# Mutations in a minibinder against ribosome-binding factor A

The target was ribosome-binding factor A from the Terrabacteria group.

Target sequence: MSSRRRQQVGDLIRDHVSEILASEMKDPRLGMVSITHVEMSPDLRYATLNTSVYGSEEEQQETIQALSGASGYIRRLLAPRMRIRHIPSIRFRLDHSMEHAEQITRTLNEIQPQDDETTSEKKDDESTRS

Starting binder: SFELYRRLFIWFARLMILSVKKPEDIRKFIKVVAKILREFERKGGKITEKEFLRFFNRLLREHALFNPDVRDYRNFQNLLKRLRRYLRRNQ

Modelled complex:
């Protein structure tokens, strides 16, 4: 029907899957994951869960593969949480929109405790005038 | 370890920043994140897990001032619960 309907369903899936990951999939070997946004197919039959994963590129891919292997289980847990007739098939994908935040990430990574008062005090012995 | 905590903190901060809608609020929240991160960096390798989680809780409270969406707040709280389990496995 409308893009608003697709967006509403996607938001519900995001929220419910996030709860499922927190409550039903507690194994820390899956790592740190967050569903950032969900893209629905026009017919609402498929949901792509854009997923942020902490770790190296290799660890991120391994986590996505593990989530993808659990997609049927997650879909079954999703069904009683949603009041829609047809629960979409779900697919996990690394969130590429985080690349648009690389300026933010670079800025945050450049922050260090260095050049605050401690560093500019230059290790003056305490004998430096006060 | 401090480097694990630092990378996790930055990973969380990015997720929170991306959830803030208004450009002026994004800029203000980034400044808050920077301030918290500087305090975190001063702890260095002596930081305990409890102290690290306090920085994350502070970050979450500050973020809520810029994004009042209850569902986003709940999702970040759920990430905190997962973080505690994750840290136990990784020490």
């Amino acid at each position: 029907m409308s893009s608003r309907r697709r967006q509403q369903v996607g938001d519900l899936i995001r929220d419910h899957v996030s709860e499922i990951l927190a409550s039903e999939m507690k194994d820390p070997r899956l790592g740190m994951v967050s569903i950032t946004h969900v893209e629905m197919s026009p017919d609402l039959r498929y949901a792509t869960l854009n997923t942020s994963v902490y770790g190296s590129e290799e660890e991120q891919q391994e986590t996505i593969q593990a989530l993808s292997g659990a997609s049927g289980y997650i879909r079954r847990l999703l069904a009683p949480r949603m009041r829609i007739r047809h629960i979409p098939s779900i697919r996990f994908r690394l969130d590429h929109s985080m690349e648009h935040a690389e300026q933010i990430t670079r800025t945050l990574n450049e922050i260090q405790p260095q050049d605050d008062e401690t560093t500019s005090e230059k290790k003056d012995d305490e004998s430096t005038r006060s | 370890s401090f480097e694990l905590y630092r990378r996790l903190f930055i990973w969380f901060a990015r997720l929170m920043i991306l959830s803030v809608k208004k450009p002026e609020d994004i800029r203000k929240f980034i400044k808050v994140v920077a301030k918290i991160l500087r305090e975190f960096e001063r702890k260095g390798g002596k930081i305990t897990e409890k102290e690290f989680l306090r920085f994350f809780n502070r970050l979450l409270r500050e973020h809520a001032l810029f994004n009042p969406d209850v569902r986003d707040y709940r999702n970040f709280q759920n990430l905190l619960k997962r973080l505690r389990r994750y840290l136990r496995r990784n020490q």

All structures and effects on binding were computed rather than measured.

## Design 1: W11V+L37V

Compared with the starting binder, W11V+L37V ranked far lower for predicted binding. Binder W11, in helix 1, had packed against target M32, V33, S52, V53 and Y54 and hydrogen-bonded to S52. Binder L37, in helix 2, had touched target L108 and I111. With both shortened to valine, no reliable complex emerged.

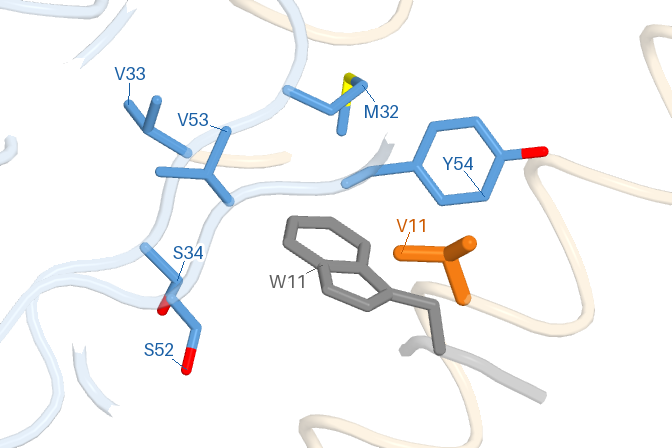
W11V near target M32, V33, S52, V53 and Y54, with the old side chain gray, the new one orange and target residues blue. The close-ups each come from a single predicted structure, whose polar contacts are dashed; the text goes by what most predictions agree on, which may be fewer bonds.

## Design 2: W11Q

The predicted effect of W11Q was strongly unfavorable. Again the binder could not be placed with confidence. Glutamine can donate a hydrogen bond but lacks tryptophan's broad ring, so packing against the target was probably what mattered here.

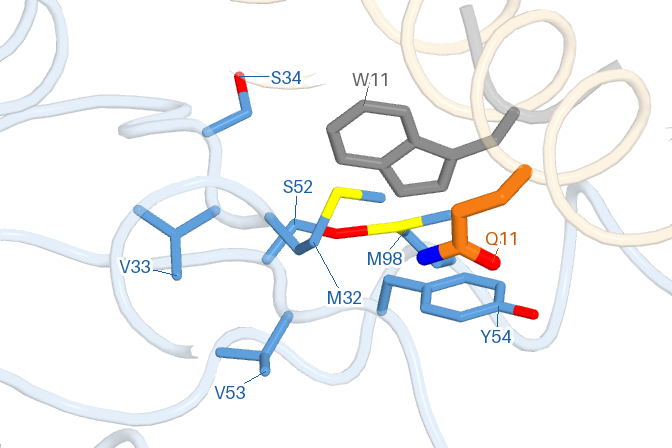
W11Q near target M32, V33, S52, V53 and Y54.

## Design 3: L79R

L79R appeared to leave predicted affinity much lower. Binder L79, in helix 4, had packed against target S34. Arginine kept that contact and added hydrogen bonds to S34 and the I35 backbone. These may not have repaid the cost of confining a charged group in the interface.

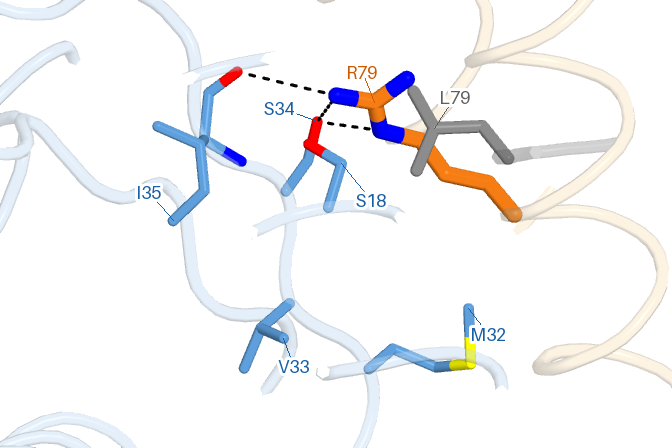
L79R near target S18, V33, S34 and I35.

## Design 4: E41I

The E41I variant was expected to associate about as readily as the starting binder. Binder E41, in helix 2, had rested against target P113, whereas isoleucine made no lasting contact. That contact seemed dispensable.

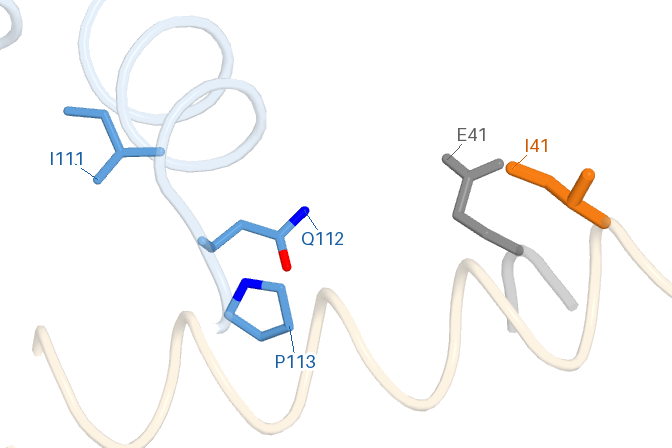
E41I near target I111, Q112 and P113.

## Design 5: R6E+L37F

R6E+L37F ranked about level with the starting binder for predicted binding. Binder R6, in helix 1, had hydrogen-bonded to the backbone of target N109 and I111, and binder L37 had packed against L108 and I111. Neither replacement engaged the target steadily, suggesting that these contacts contributed little.

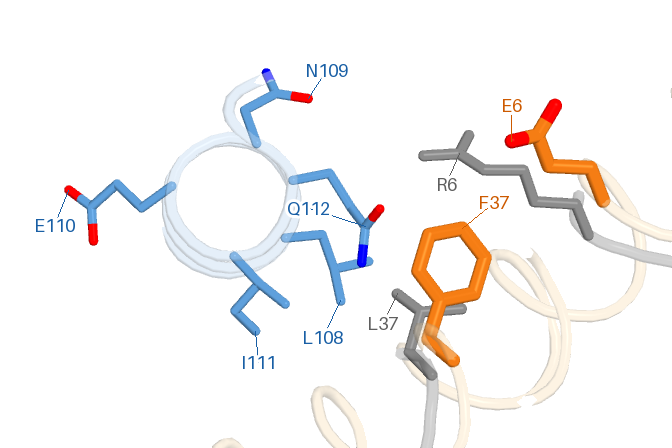
R6E+L37F near target L108, N109 and I111.

## Design 6: R7Y+R74A

The computed effect of R7Y+R74A was unfavorable. Tyrosine at binder position 7 still packed against target Y54 but lost arginine's hydrogen bond to it. In helix 4, alanine removed a glancing contact with target E19, along with a positive charge near that acidic residue. Either loss could have been responsible.

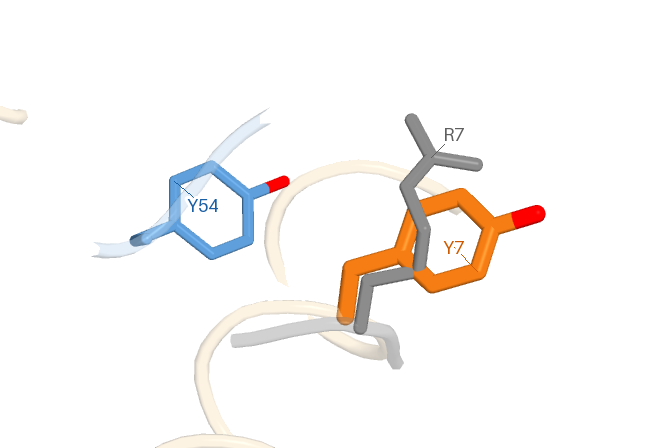
R7Y beside target Y54.

## Design 7: E41I+L83I

Predicted affinity seemed far lower with E41I+L83I. Binder I41 touched target I111 and P113, and I83, in helix 4, still met M32. However, binder R7 lost its hydrogen bond to target Y54, while F12 and L15 lost their packing on M32 and S34, respectively.

Since E41I alone had been neutral, L83I was the likelier cause. Isoleucine branches close to the backbone and may have disturbed the fit around target M32.

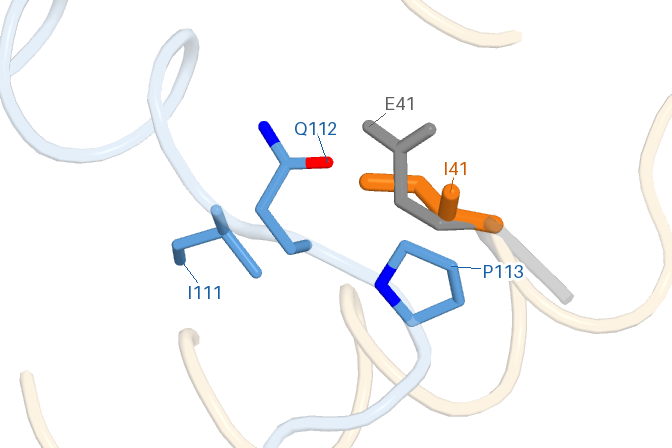
E41I near target I111, Q112 and P113.

## Design 8: I26E+R82Q

In the model, I26E+R82Q associated more readily than the starting binder, and it became the best design so far. Binder I26, in helix 2, had made no lasting contact, whereas glutamate hydrogen-bonded to target H100. In helix 4, Q82 gave up arginine's bonds to the target backbone at L21, M25, D27 and G31, kept its packing on M32 and bonded to the V33 backbone.

Binder A34, R38 and K81 also gained packing on target I111, P113 and A22, respectively. A shorter, neutral residue at position 82 may have let the helices settle better, but neither mutation was tested alone.

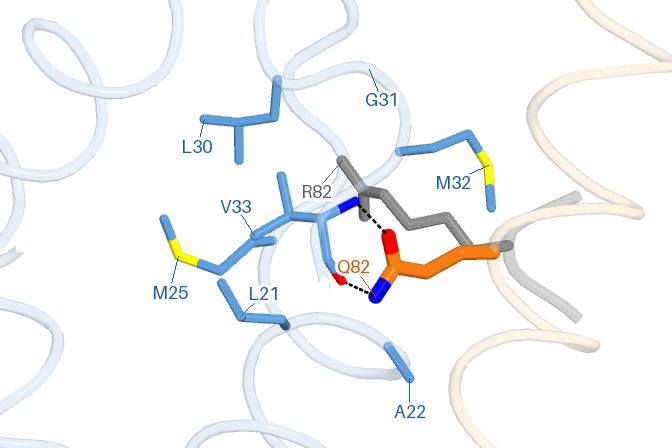
R82Q near target L21, M25, G31, M32 and V33.

## Design 9: R71H

Against the best design so far, R71H ranked higher for predicted binding and was carried forward alongside I26E+R82Q. Binder R71, in helix 4, had formed a salt bridge with target D15. Histidine hydrogen-bonded to D15 and packed against both it and D11, while binder R74 took over the salt bridge.

Binder N75 gained packing on target R14 and a hydrogen bond to S34, although W11 lost its bond to S52. The compact ring plausibly left room for its neighbors to engage.

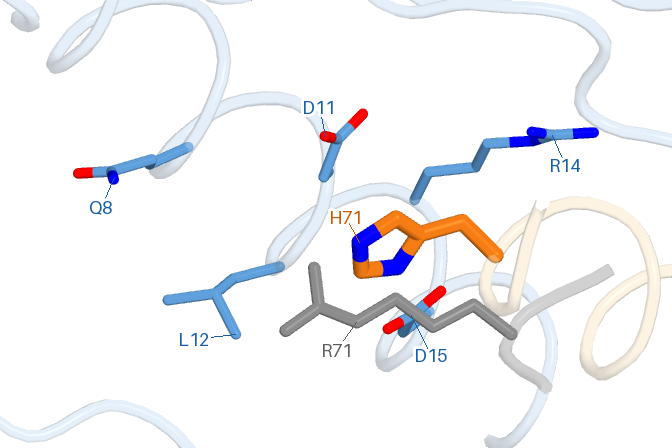
R71H near target D11, R14 and D15.

## Design 10: R74K+L79R

R74K+L79R had an unfavorable predicted effect relative to the best design so far. Binder K74 preserved the salt bridge to target D15. R79 still packed on target S34 and added hydrogen bonds to S18 and the V33 backbone, while binder R14 and Q82 lost packing on M98 and A22, respectively. Given design 3, arginine at position 79 was the main suspect.

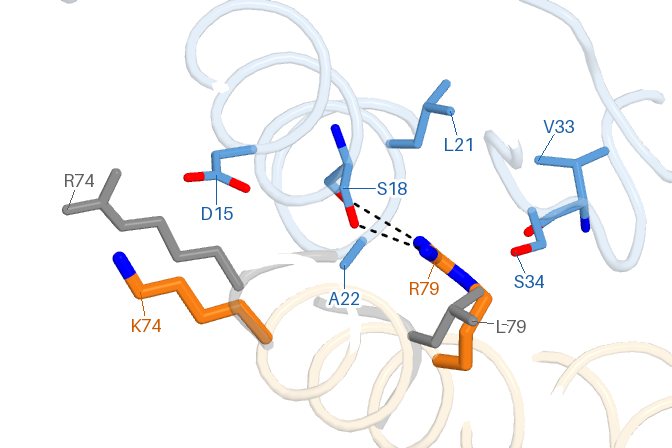
R74K+L79R near target D15, S18, V33 and S34.

## Design 11: N78L+Y86S

N78L+Y86S appeared to lower predicted affinity. In helix 4, L78 touched target S18, E19 and A22, just as asparagine had. Binder Y86 had packed against target M32 and Y54, but serine only grazed M32. Binder K81 gained a bond to target S23, and R85 lost one to the L21 backbone. Losing the aromatic ring was a plausible cause, though it was not isolated.

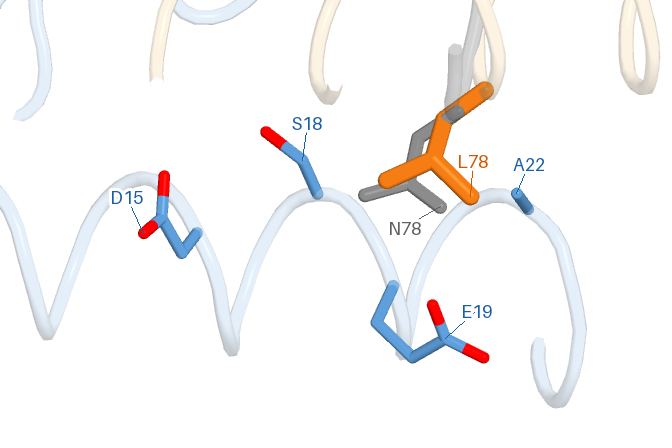
N78L near target S18, E19 and A22.

## Design 12: W11V+N75E

The W11V+N75E variant was predicted to associate far less readily than the best design so far. No dependable complex was obtained. Binder N75 had hydrogen-bonded to target S18, S34 and the I35 backbone, and glutamate lacks its donor group. Yet removing W11 had been enough to lose the pose in design 2, so the effect of N75E remained unknown.

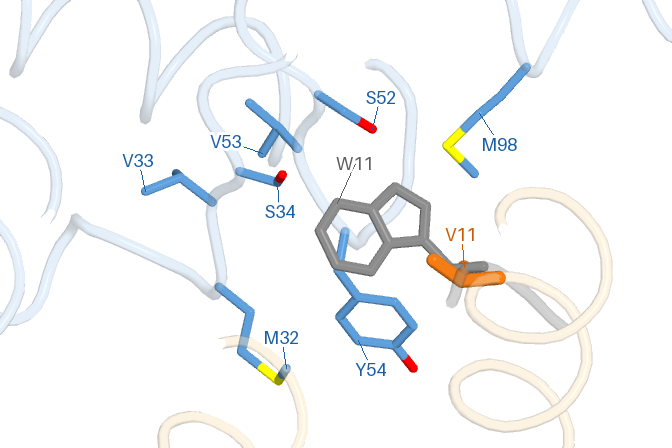
W11V near target M32, S52, V53 and Y54.

## Design 13: E41I

Retested on the best design so far, E41I ranked about equally for predicted binding. Binder E41 had no stable contact in this background, and isoleucine reached target I111 and P113. The extra nonpolar packing brought no evident benefit.

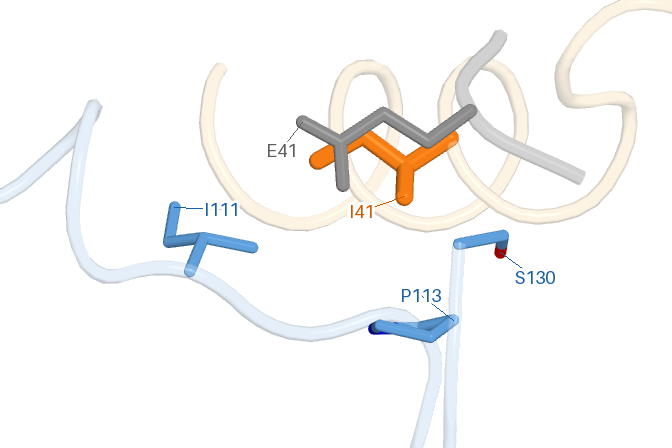
E41I near target I111 and P113.

## Design 14: A34K

The computed effect of A34K was essentially nil. Both alanine and lysine at this helix 2 position packed against target I111. Lysine's hydrocarbon stem could presumably supply the contact while its charge stayed in solvent.

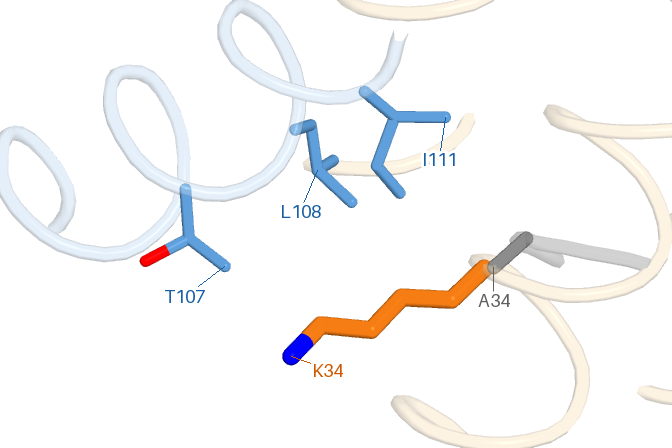
A34K near target T107, L108 and I111.

## Design 15: I10K+R89Y

I10K+R89Y seemed to leave predicted affinity where it was. In helix 1, K10 traded isoleucine's packing on target T105 for a hydrogen bond to N109, while binder R6 lost its own bond to N109. In helix 4, Y89 packed on target P28 as arginine had. The exchanges may have roughly balanced.

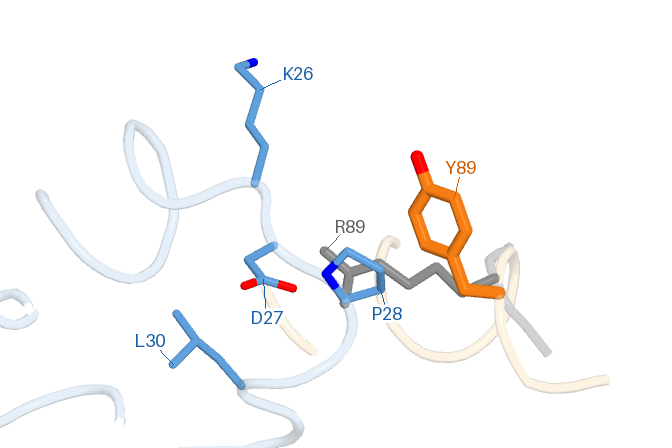
R89Y near target K26, D27, P28 and L30.

## Design 16: R85K

R85K was expected to associate about as readily as the best design so far. Binder R85, in helix 4, had hydrogen-bonded to the target backbone at L21 and A22. Lysine kept the positive charge and the A22 bond, which apparently sufficed.

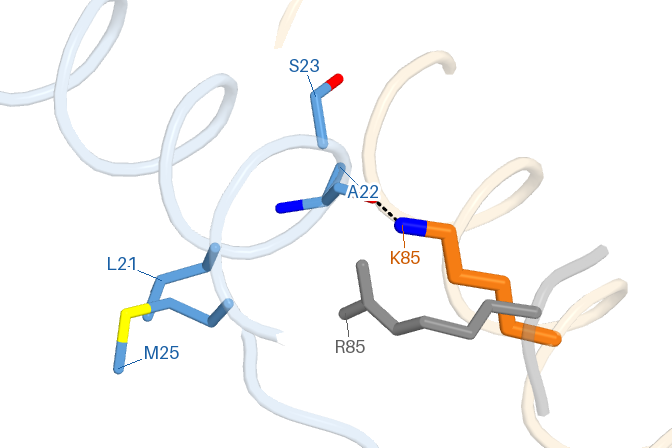
R85K near target L21, A22 and M25.

## Design 17: L83P

Compared with the best design so far, L83P ranked lower for predicted binding. Proline lost leucine's contact with target M32, and neighboring binder Q82 lost its packing on A22. Binder W11 and R14 gained contacts with target V33 and E102, respectively. Proline lacks a backbone NH and may have distorted helix 4. As with L83I, the result suggested that leucine's shape suited this site.

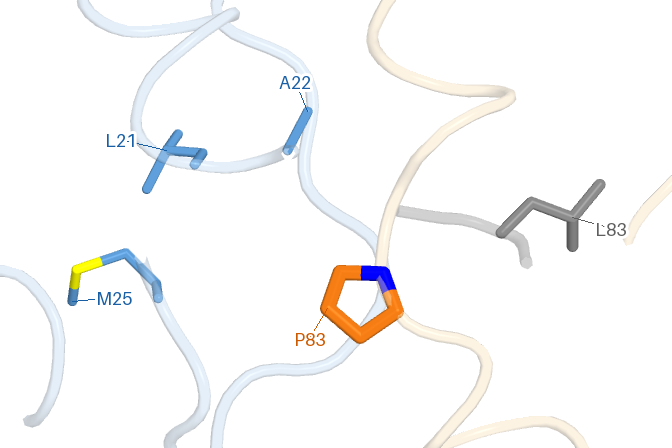
L83P near target L21, A22 and M25, with the old binder laid onto the new pose.

## The resulting binder

The best design overall was design 9, carrying I26E+R71H+R82Q. It ranked above the starting binder for predicted binding, and its interface was modelled with confidence.

Final binder: SFELYRRLFIWFARLMILSVKKPEDERKFIKVVAKILREFERKGGKITEKEFLRFFNRLLREHALFNPDVHDYRNFQNLLKQLRRYLRRNQ

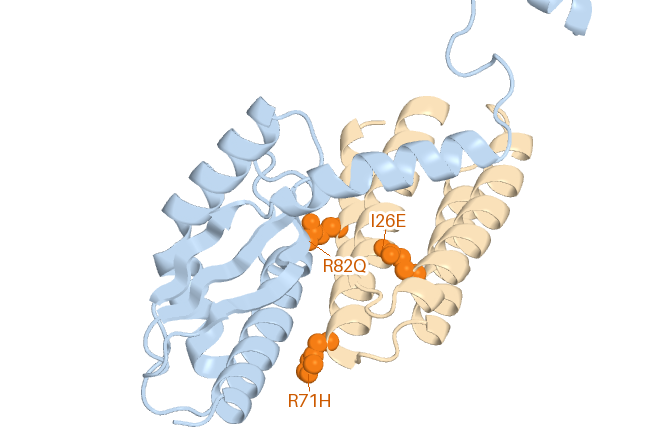
The whole final complex, with the target pale blue, the binder pale orange and side chains that differ from the start as orange spheres.

## What this target wants from a binder

The predictions favored large nonpolar side chains around target M32 and Y54. Tryptophan at binder position 11 had the clearest support, followed by leucine at 83 and, more tentatively, tyrosine at 86. Against target S34, they favored leucine at binder position 79.

Near target D11 and D15, they favored histidine at binder position 71, with a positive residue at 74 to pair with D15. Glutamine at 82 and glutamate at 26 were favored as a pair. Binder R7 and N75 made polar contacts that seemed worth keeping, though neither was tested alone. Binder positions 6, 10, 34, 37, 41, 85 and 89 tolerated some substitution without gain.

The predictions argued against shrinking W11, replacing L83 with isoleucine or proline, and placing arginine at 79, even where it added hydrogen bonds.